# Designing a minibinder for a bacterial aminopeptidase P N-terminal domain-containing protein

Target sequence: MVEYARRRTQLLAELAPNSIAIIASGTEQLPSLDTYFPCRQDSDFLYLTGFPEPEALLVLLLGRSQGETLLFCREREREKECWEGPRLGPERALSQFGLSDAFPISDLDDNLPGLLGGRERVYFPMGRYAHLDWRLRAHRQAIEEAPGNKRSPEMVDLDYQLWELRQRHFMKLTWRRSERR

Starting binder sequence: MLFDRIKRLFEAAELTPEQKFRARRLLRSAEFDFNLYERGIVDEEKLDELLKRHLEKNRKYLPEVVAEILDN

Folding the sequences together gives this model.
């Protein structure tokens, strides 16, 4: 888990202070020619968390320079797990994945106003998941329409920072291999 | 403030392990809402409404002294 925490710290270093970054897990299965995968995970989500389950959301909070890592994920549900397979749940996810906190994904809409309010910027991979786009824009619009003309966060596409982070990682690995000669 | 009362009641209560975990999550969510109040985005009445929503969602796990907040 130290490597994933390092990757998140590297991403946070590219963000403006007083911001929030949100990355969703993959939610769809793609059948293969040989096997059926139970879940196709978002590559950026997996790169930053190592968390294998669908229906999850990574939230990075950045104050002045220090960040917090929150995960929203599926709750343990004994009956569903019996038929669909085990789930880690927020409690074990918190202890195993180097998180600051973990919550049930069902609590997301109850927590988003408090997470978004007062932030200068919201970073997320825009256009990647329609359900995430609509949810975040709805909460931003609610802030803009509140009495008193309160300032809403600027919405910023995270795809460039994610792409650059992975390119830098690749370049470092290539340089080190060349250097070993 | 209701926020401070909720914290004190959870601190004083004898909680089961499941109740401790759920209280931790609830208090973290409450802190996010309190930050809105501190930043002037919501007033105290709105803050209390948000806090009660968190309590209601977790009612069956709340110790009795905390659950009584919802009945008043």
């Amino acid at each position: 888990m130290v490597e994933y925490a390092r990757r998140r710290t590297q991403l946070l270093a590219e963000l403006a202070p007083n911001s929030i970054a949100i990355i969703a897990s993959g939610t769809e299965q793609l059948p293969s020619l040989d096997t059926y995968f139970p879940c196709r995970q978002d590559s950026d989500f997996l790169y930053l968390t190592g968390f294998p389950e669908p229906e999850a959301l990574l939230v990075l909070l950045l104050g002045r320079s220090q960040g917090e890592t929150l995960l929203f994920c599926r709750e343990r549900e004994r009956e569903k797990e019996c038929w669909e397979g085990p789930r880690l749940g927020p409690e074990r996810a918190l202890s195993q994945f180097g998180l600051s906190d973990a919550f049930p994904i069902s609590d997301l809409d109850d927590n988003l106003p408090g997470l978004l309010g007062g932030r200068e910027r919201v970073y997320f991979p825009m256009g990647r998941y329609a359900h995430l786009d609509w949810r975040l824009r709805a909460h931003r619009q609610a802030i803009e329409e509140a009495p008193g003309n309160k300032r809403s966060p600027e919405m910023v596409d995270l795809d460039y920072q994610l792409w650059e982070l992975r390119q830098r990682h690749f370049m470092k690995l290539t340089w080190r291999r060349s250097e070993r000669r | 403030m209701l926020f401070d009362r909720i914290k004190r009641l959870f601190e004083a209560a004898e909680l089961t392990p499941e109740q401790k975990f759920r209280a931790r999550r609830l208090l973290r969510s409450a802190e996010f809402d309190f930050n809105l109040y501190e930043r002037g985005i919501v007033d105290e009445e709105k803050l209390d409404e948000l806090l009660k929503r968190h309590l209601e969602k977790n009612r069956k796990y709340l110790p009795e002294v905390v659950a009584e907040i919802l009945d008043n």

Every structure and every effect on binding described here comes from computation, not from experiment.

## 1. R28Q

Binder R28, in helix 2, forms salt bridges with target E68 and D101 and lies against F103. Can neutral glutamine take its place?

Result: A large predicted loss, with no reliable binding pose. The acidic patch probably needs a positive partner. The starting design remains the running best.

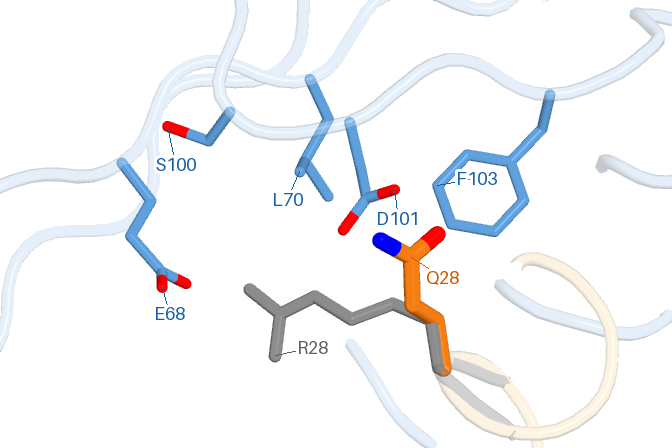
R28Q overlaid on the earlier design's pose near target E68, D101 and F103, with the old side chain gray, the new one orange and target residues blue. These views use one predicted model apiece and draw its polar contacts as dashes; the text goes by what most predictions agree on, which may be fewer bonds.

## 2. R39Q

Binder R39, in helix 2, hydrogen-bonds to the target's G117 backbone and touches G118, close to R119. What does glutamine do here?

Result: The modelled interface improves, and R39Q joins the running best. Q39 keeps only the G118 contact, but relief from repulsion by R119 likely outweighs the lost bond.

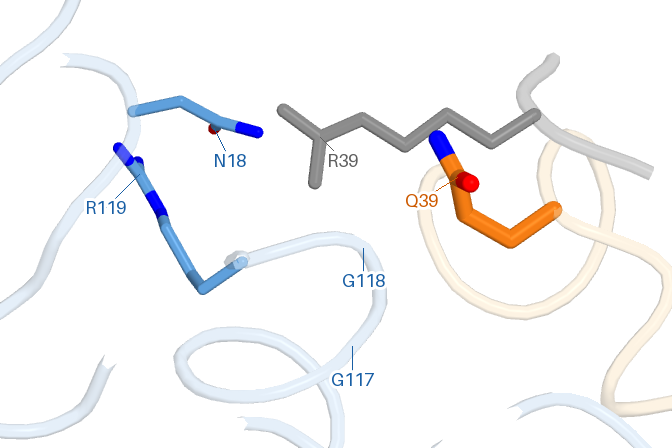
R39Q near target G117, G118 and R119.

## 3. I41M

Binder loop residue I41 rests against target G117, I143, A146 and K150. How does flexible methionine compare?

Result: It is predicted to diminish binding and is dropped. M41 loses A146, suggesting that branched isoleucine fits this patch more snugly.

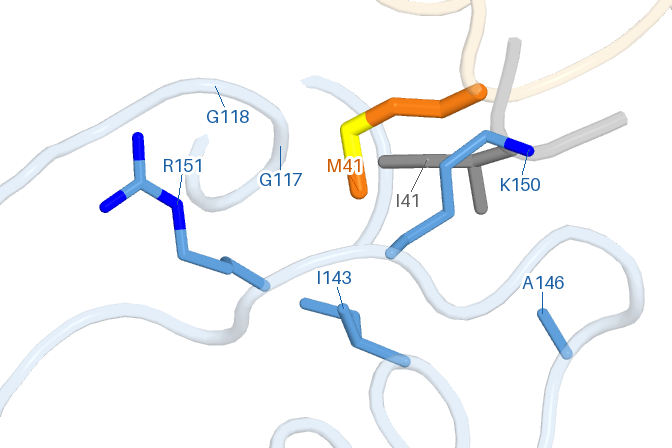
I41M near target G117, I143, A146 and K150.

## 4. G40A

Binder loop residue G40 only grazes target K150. What does adding a methyl group do?

Result: The variant is less likely to bind, by the model, so glycine stays. Contacts are unchanged and offer no explanation; the loop may need a backbone shape that glycine adopts more easily.

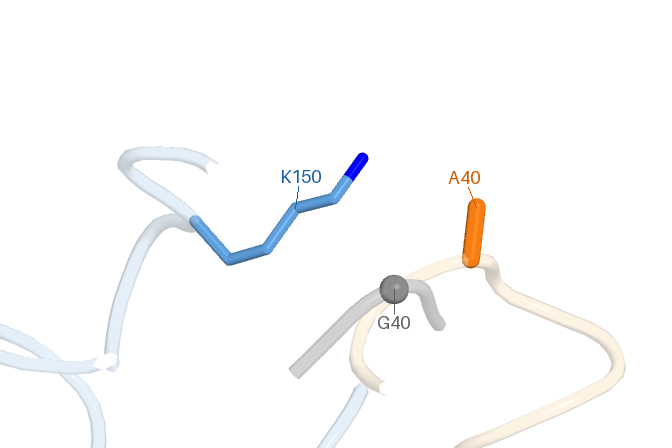
G40A beside target K150.

## 5. F21I

Binder F21, in helix 2, lies against target P90, E91 and L94. Can isoleucine stand in for the ring?

Result: A predicted loss, so F21 stays. I21 touches only E91. Farther along, binder L36 gains contact with target G117, but binder N35 loses its hydrogen bonds to the target's G114 and G117 backbone, which may matter more than the ring's own contacts.

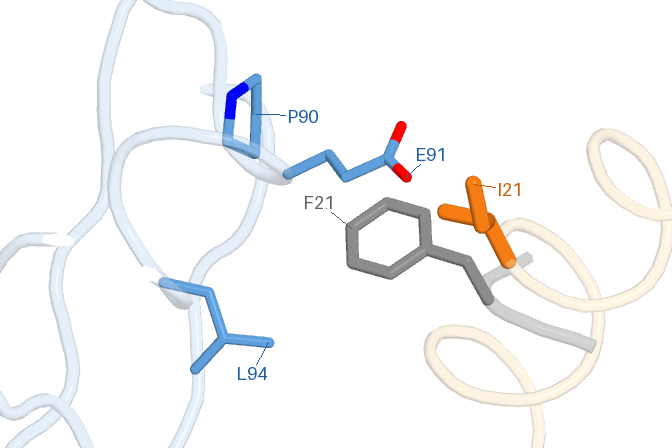
F21I near target P90, E91 and L94.

## 6. L36W

Binder L36, in helix 2, sits against target P113 and G114. How does tryptophan fare there?

Result: The modelled interface deteriorates sharply, leaving no dependable pose, and L36 stays. The binder approaches the target's backbone closely here, probably too closely for a double ring.

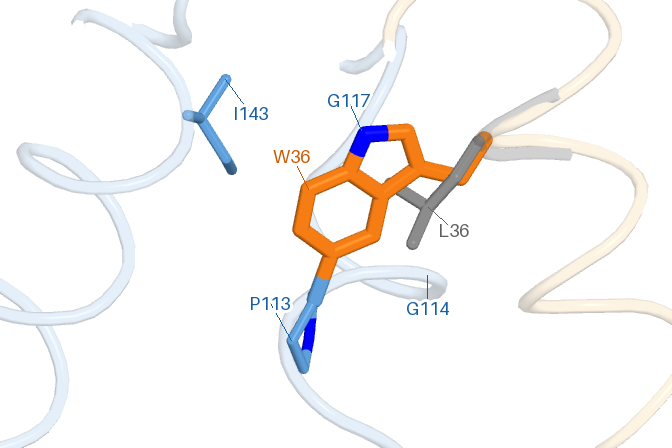
L36W near target P113, G114 and G117.

## 7. S29Q

Binder S29, in helix 2, hydrogen-bonds to target N111. What happens with a longer polar side chain?

Result: A predicted gain, and S29Q enters the running best. Q29 hydrogen-bonds to both D107 and N111 and touches F103, so its reach likely helps. Binder Q39 also gains contact with target G117, though binder R28 loses its salt bridge to target D101.

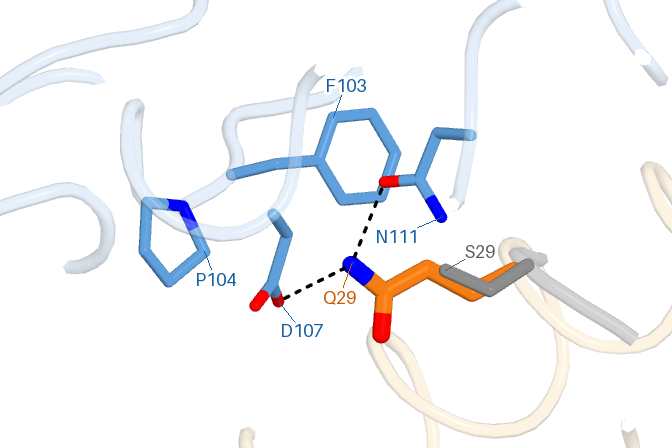
S29Q near target F103, D107 and N111.

## 8. L70A

The binder's L70, in helix 4, has no lasting contact with the target. Does trimming it to alanine matter?

Result: Predicted binding is essentially unchanged, and the running best keeps leucine. A70 makes no lasting contact either, which likely explains the indifference.

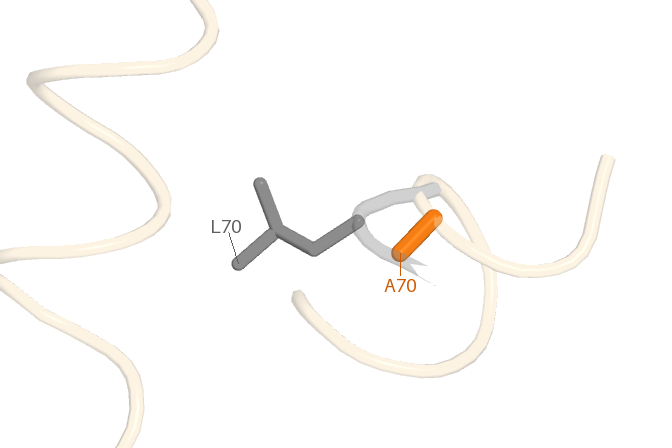
Binder L70A, with no target residue close enough to draw.

## 9. R25K

Binder R25, in helix 2, forms a salt bridge with target E75 and lies along F103 and P104. Is lysine equivalent?

Result: The modelled interface deteriorates, so R25 stays. K25 keeps the packing but loses the salt bridge, which seems to need arginine's longer reach and broader charged tip.

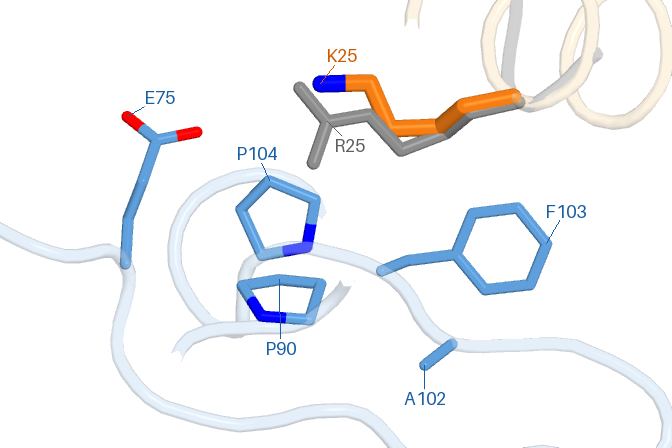
R25K near target E75, F103 and P104.

## 10. F21V

Binder F21 still covers target P90, E91 and L94. What does valine do in its place?

Result: Predicted binding holds about level, and F21 is kept. V21 touches only E91, and binder I41 loses target A146. New salt bridges from binder R25 and R28 to target E91 and D101, respectively, may compensate. Isoleucine lost the same local contacts, so those alone cannot explain its poorer showing in an earlier background.

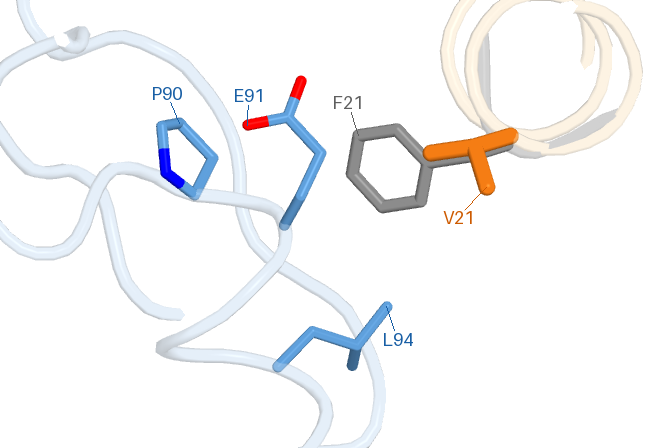
F21V near target P90, E91 and L94.

## 11. L36I

Binder L36 meets target P113 and G114. Can its isomer do the same job?

Result: The variant is less likely to bind, by the model, and is set aside. I36 touches only P113, while binder Q39 and I41 lose target G117 and I143, respectively. Together with the tryptophan result, this suggests a site sensitive to shape as well as size.

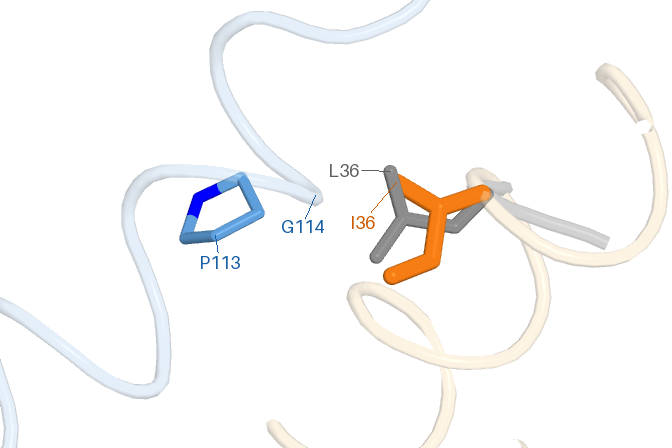
L36I near target P113 and G114.

## 12. F32Y

Binder F32, in helix 2, nestles among target F103, N111, G114 and L115. What does adding a hydroxyl do?

Result: A large predicted loss, with no trustworthy pose, so F32 stays. A hydroxyl might be awkward in these largely nonpolar surroundings, but without a pose the cause is uncertain and may be specific to this background.

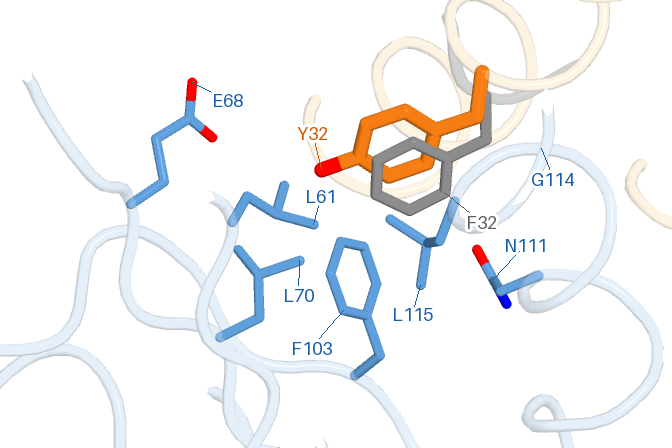
F32Y near target F103, N111, G114 and L115.

## 13. R25W

Binder R25 pairs with target E75 and rests on F103 and P104. How does an aromatic replacement fare?

Result: It is predicted to diminish binding greatly and is discarded. W25 keeps the packing and adds target P90, while contacts elsewhere are both gained and lost. As with lysine, the E75 salt bridge disappears, and extra packing apparently cannot replace it.

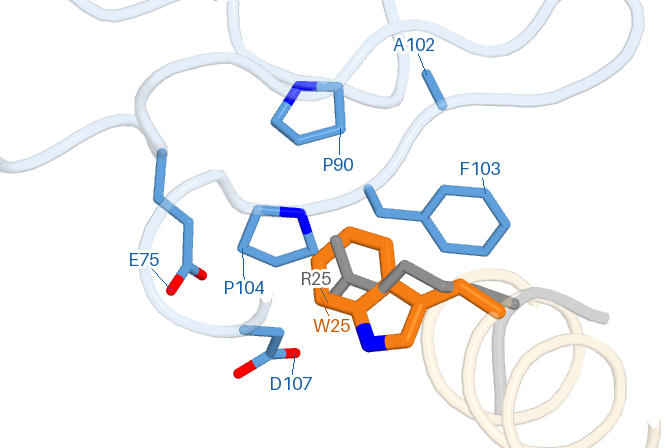
R25W near target E75, P90, F103 and P104.

## 14. R28E

Binder R28 now pairs with target E68 and lies against F103. What follows from reversing its charge?

Result: The variant is far less likely to bind, by the model, and finds no convincing pose. Glutamate probably repels target E68 and D101, though the glutamine result suggests that losing the positive charge is damaging enough. R28 stays.

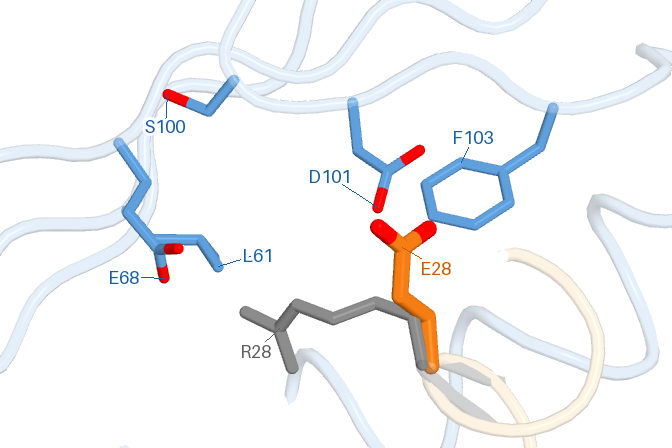
R28E overlaid on the earlier design's pose near target E68, D101 and F103.

## 15. Q39N

Binder Q39 rests on target G117 and G118. Does a shorter amide make a difference?

Result: The modelled interface is about as good as before, and Q39 is retained. N39 only brushes target G117, G118 and K150, with small packing shifts elsewhere. Avoiding positive charge near target R119 seems to matter more than close contact.

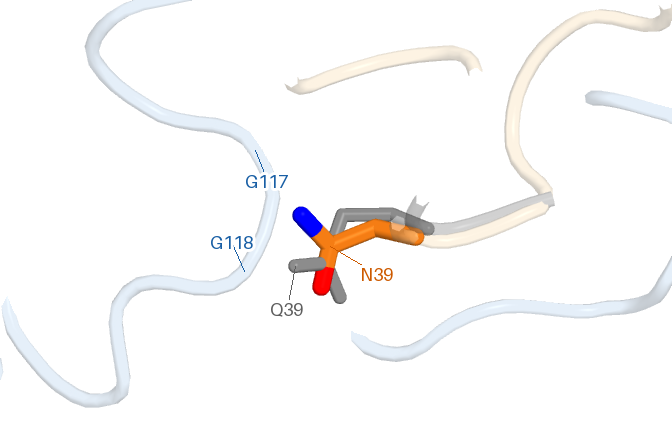
Q39N near target G117 and G118.

## 16. H54R

Binder H54, in helix 3, makes only glancing contact with target N111. What does arginine do here?

Result: It is predicted to boost binding, and H54R joins the running best. R54 hydrogen-bonds to target N111 and the D110 backbone, probably thanks to its length and multiple donors. Binder Q29 gives up its own bond to N111, and binder I41 trades target A146 for G117.

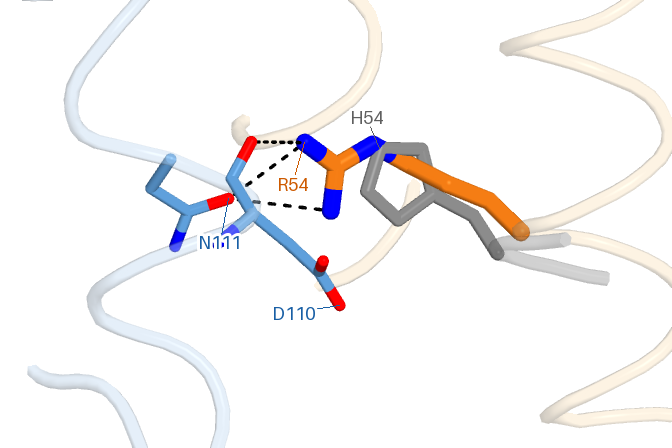
H54R near target D110 and N111.

## 17. F32L

Binder F32 contacts target F103, N111, G114 and L115. How does leucine compare?

Result: There is no clear predicted change, so F32 remains. L32 loses F103 but keeps the rest, and binder I41 loses target G117. New salt bridges from binder R22 and R53 to target E75 and D110, respectively, may offset this. The ring appears dispensable in this background.

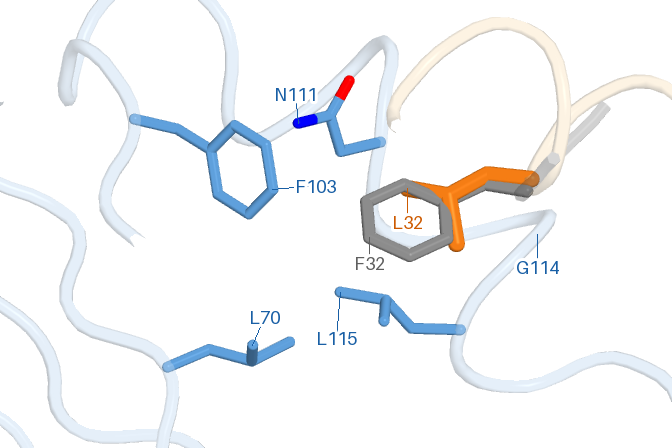
F32L near target F103, N111, G114 and L115.

## 18. F32Y

With R54 in the binder, F32 still sits among target F103, N111, G114 and L115. How does tyrosine fare in this setting?

Result: Predicted binding stays about the same, and the running best keeps F32. Y32 preserves those contacts, while binder R22 and R28 gain salt bridges to target E75 and D101, respectively. Only H54R separates this variant from variant 12, so R54 may steady the complex enough to tolerate tyrosine, or the earlier prediction may have been fragile.

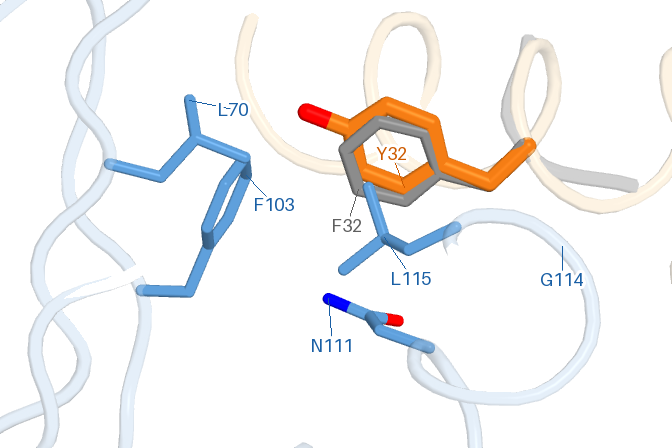
F32Y near target L70, F103, N111, G114 and L115.

## What this target wants from a binder

The overall best design carries S29Q, R39Q and H54R. Its interface is confidently modelled and shows a large predicted gain over the start.

Final binder sequence: MLFDRIKRLFEAAELTPEQKFRARRLLRQAEFDFNLYEQGIVDEEKLDELLKRRLEKNRKYLPEVVAEILDN

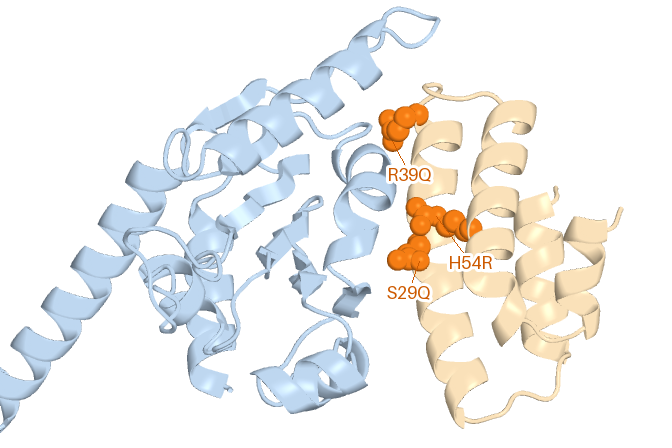
The final complex, with the target pale blue, the binder pale orange and side chains that differ from the start as orange spheres.

Binder helix 2 carries most of the interface. The predictions favor arginine at binder positions 25 and 28, facing target E75 and E68 and flanking F103. They also favor long hydrogen-bonding side chains, binder Q29 and R54, toward target D107, D110 and N111. Binder N35 and K57 add backbone hydrogen bonds and salt bridges, respectively, but neither was varied.

Along the target's P113 to G118 stretch, the model prefers leucine at binder position 36, a neutral amide at 39, glycine at 40 and isoleucine at 41. Phenylalanine is a dependable choice at binder positions 21 and 32, although valine at 21, and leucine or tyrosine at 32, match it in some backgrounds.

The predictions argue against replacing binder R25 or R28, placing positive charge beside target R119, adding bulk or early branching at binder position 36, and assuming that a substitution behaves alike in every background.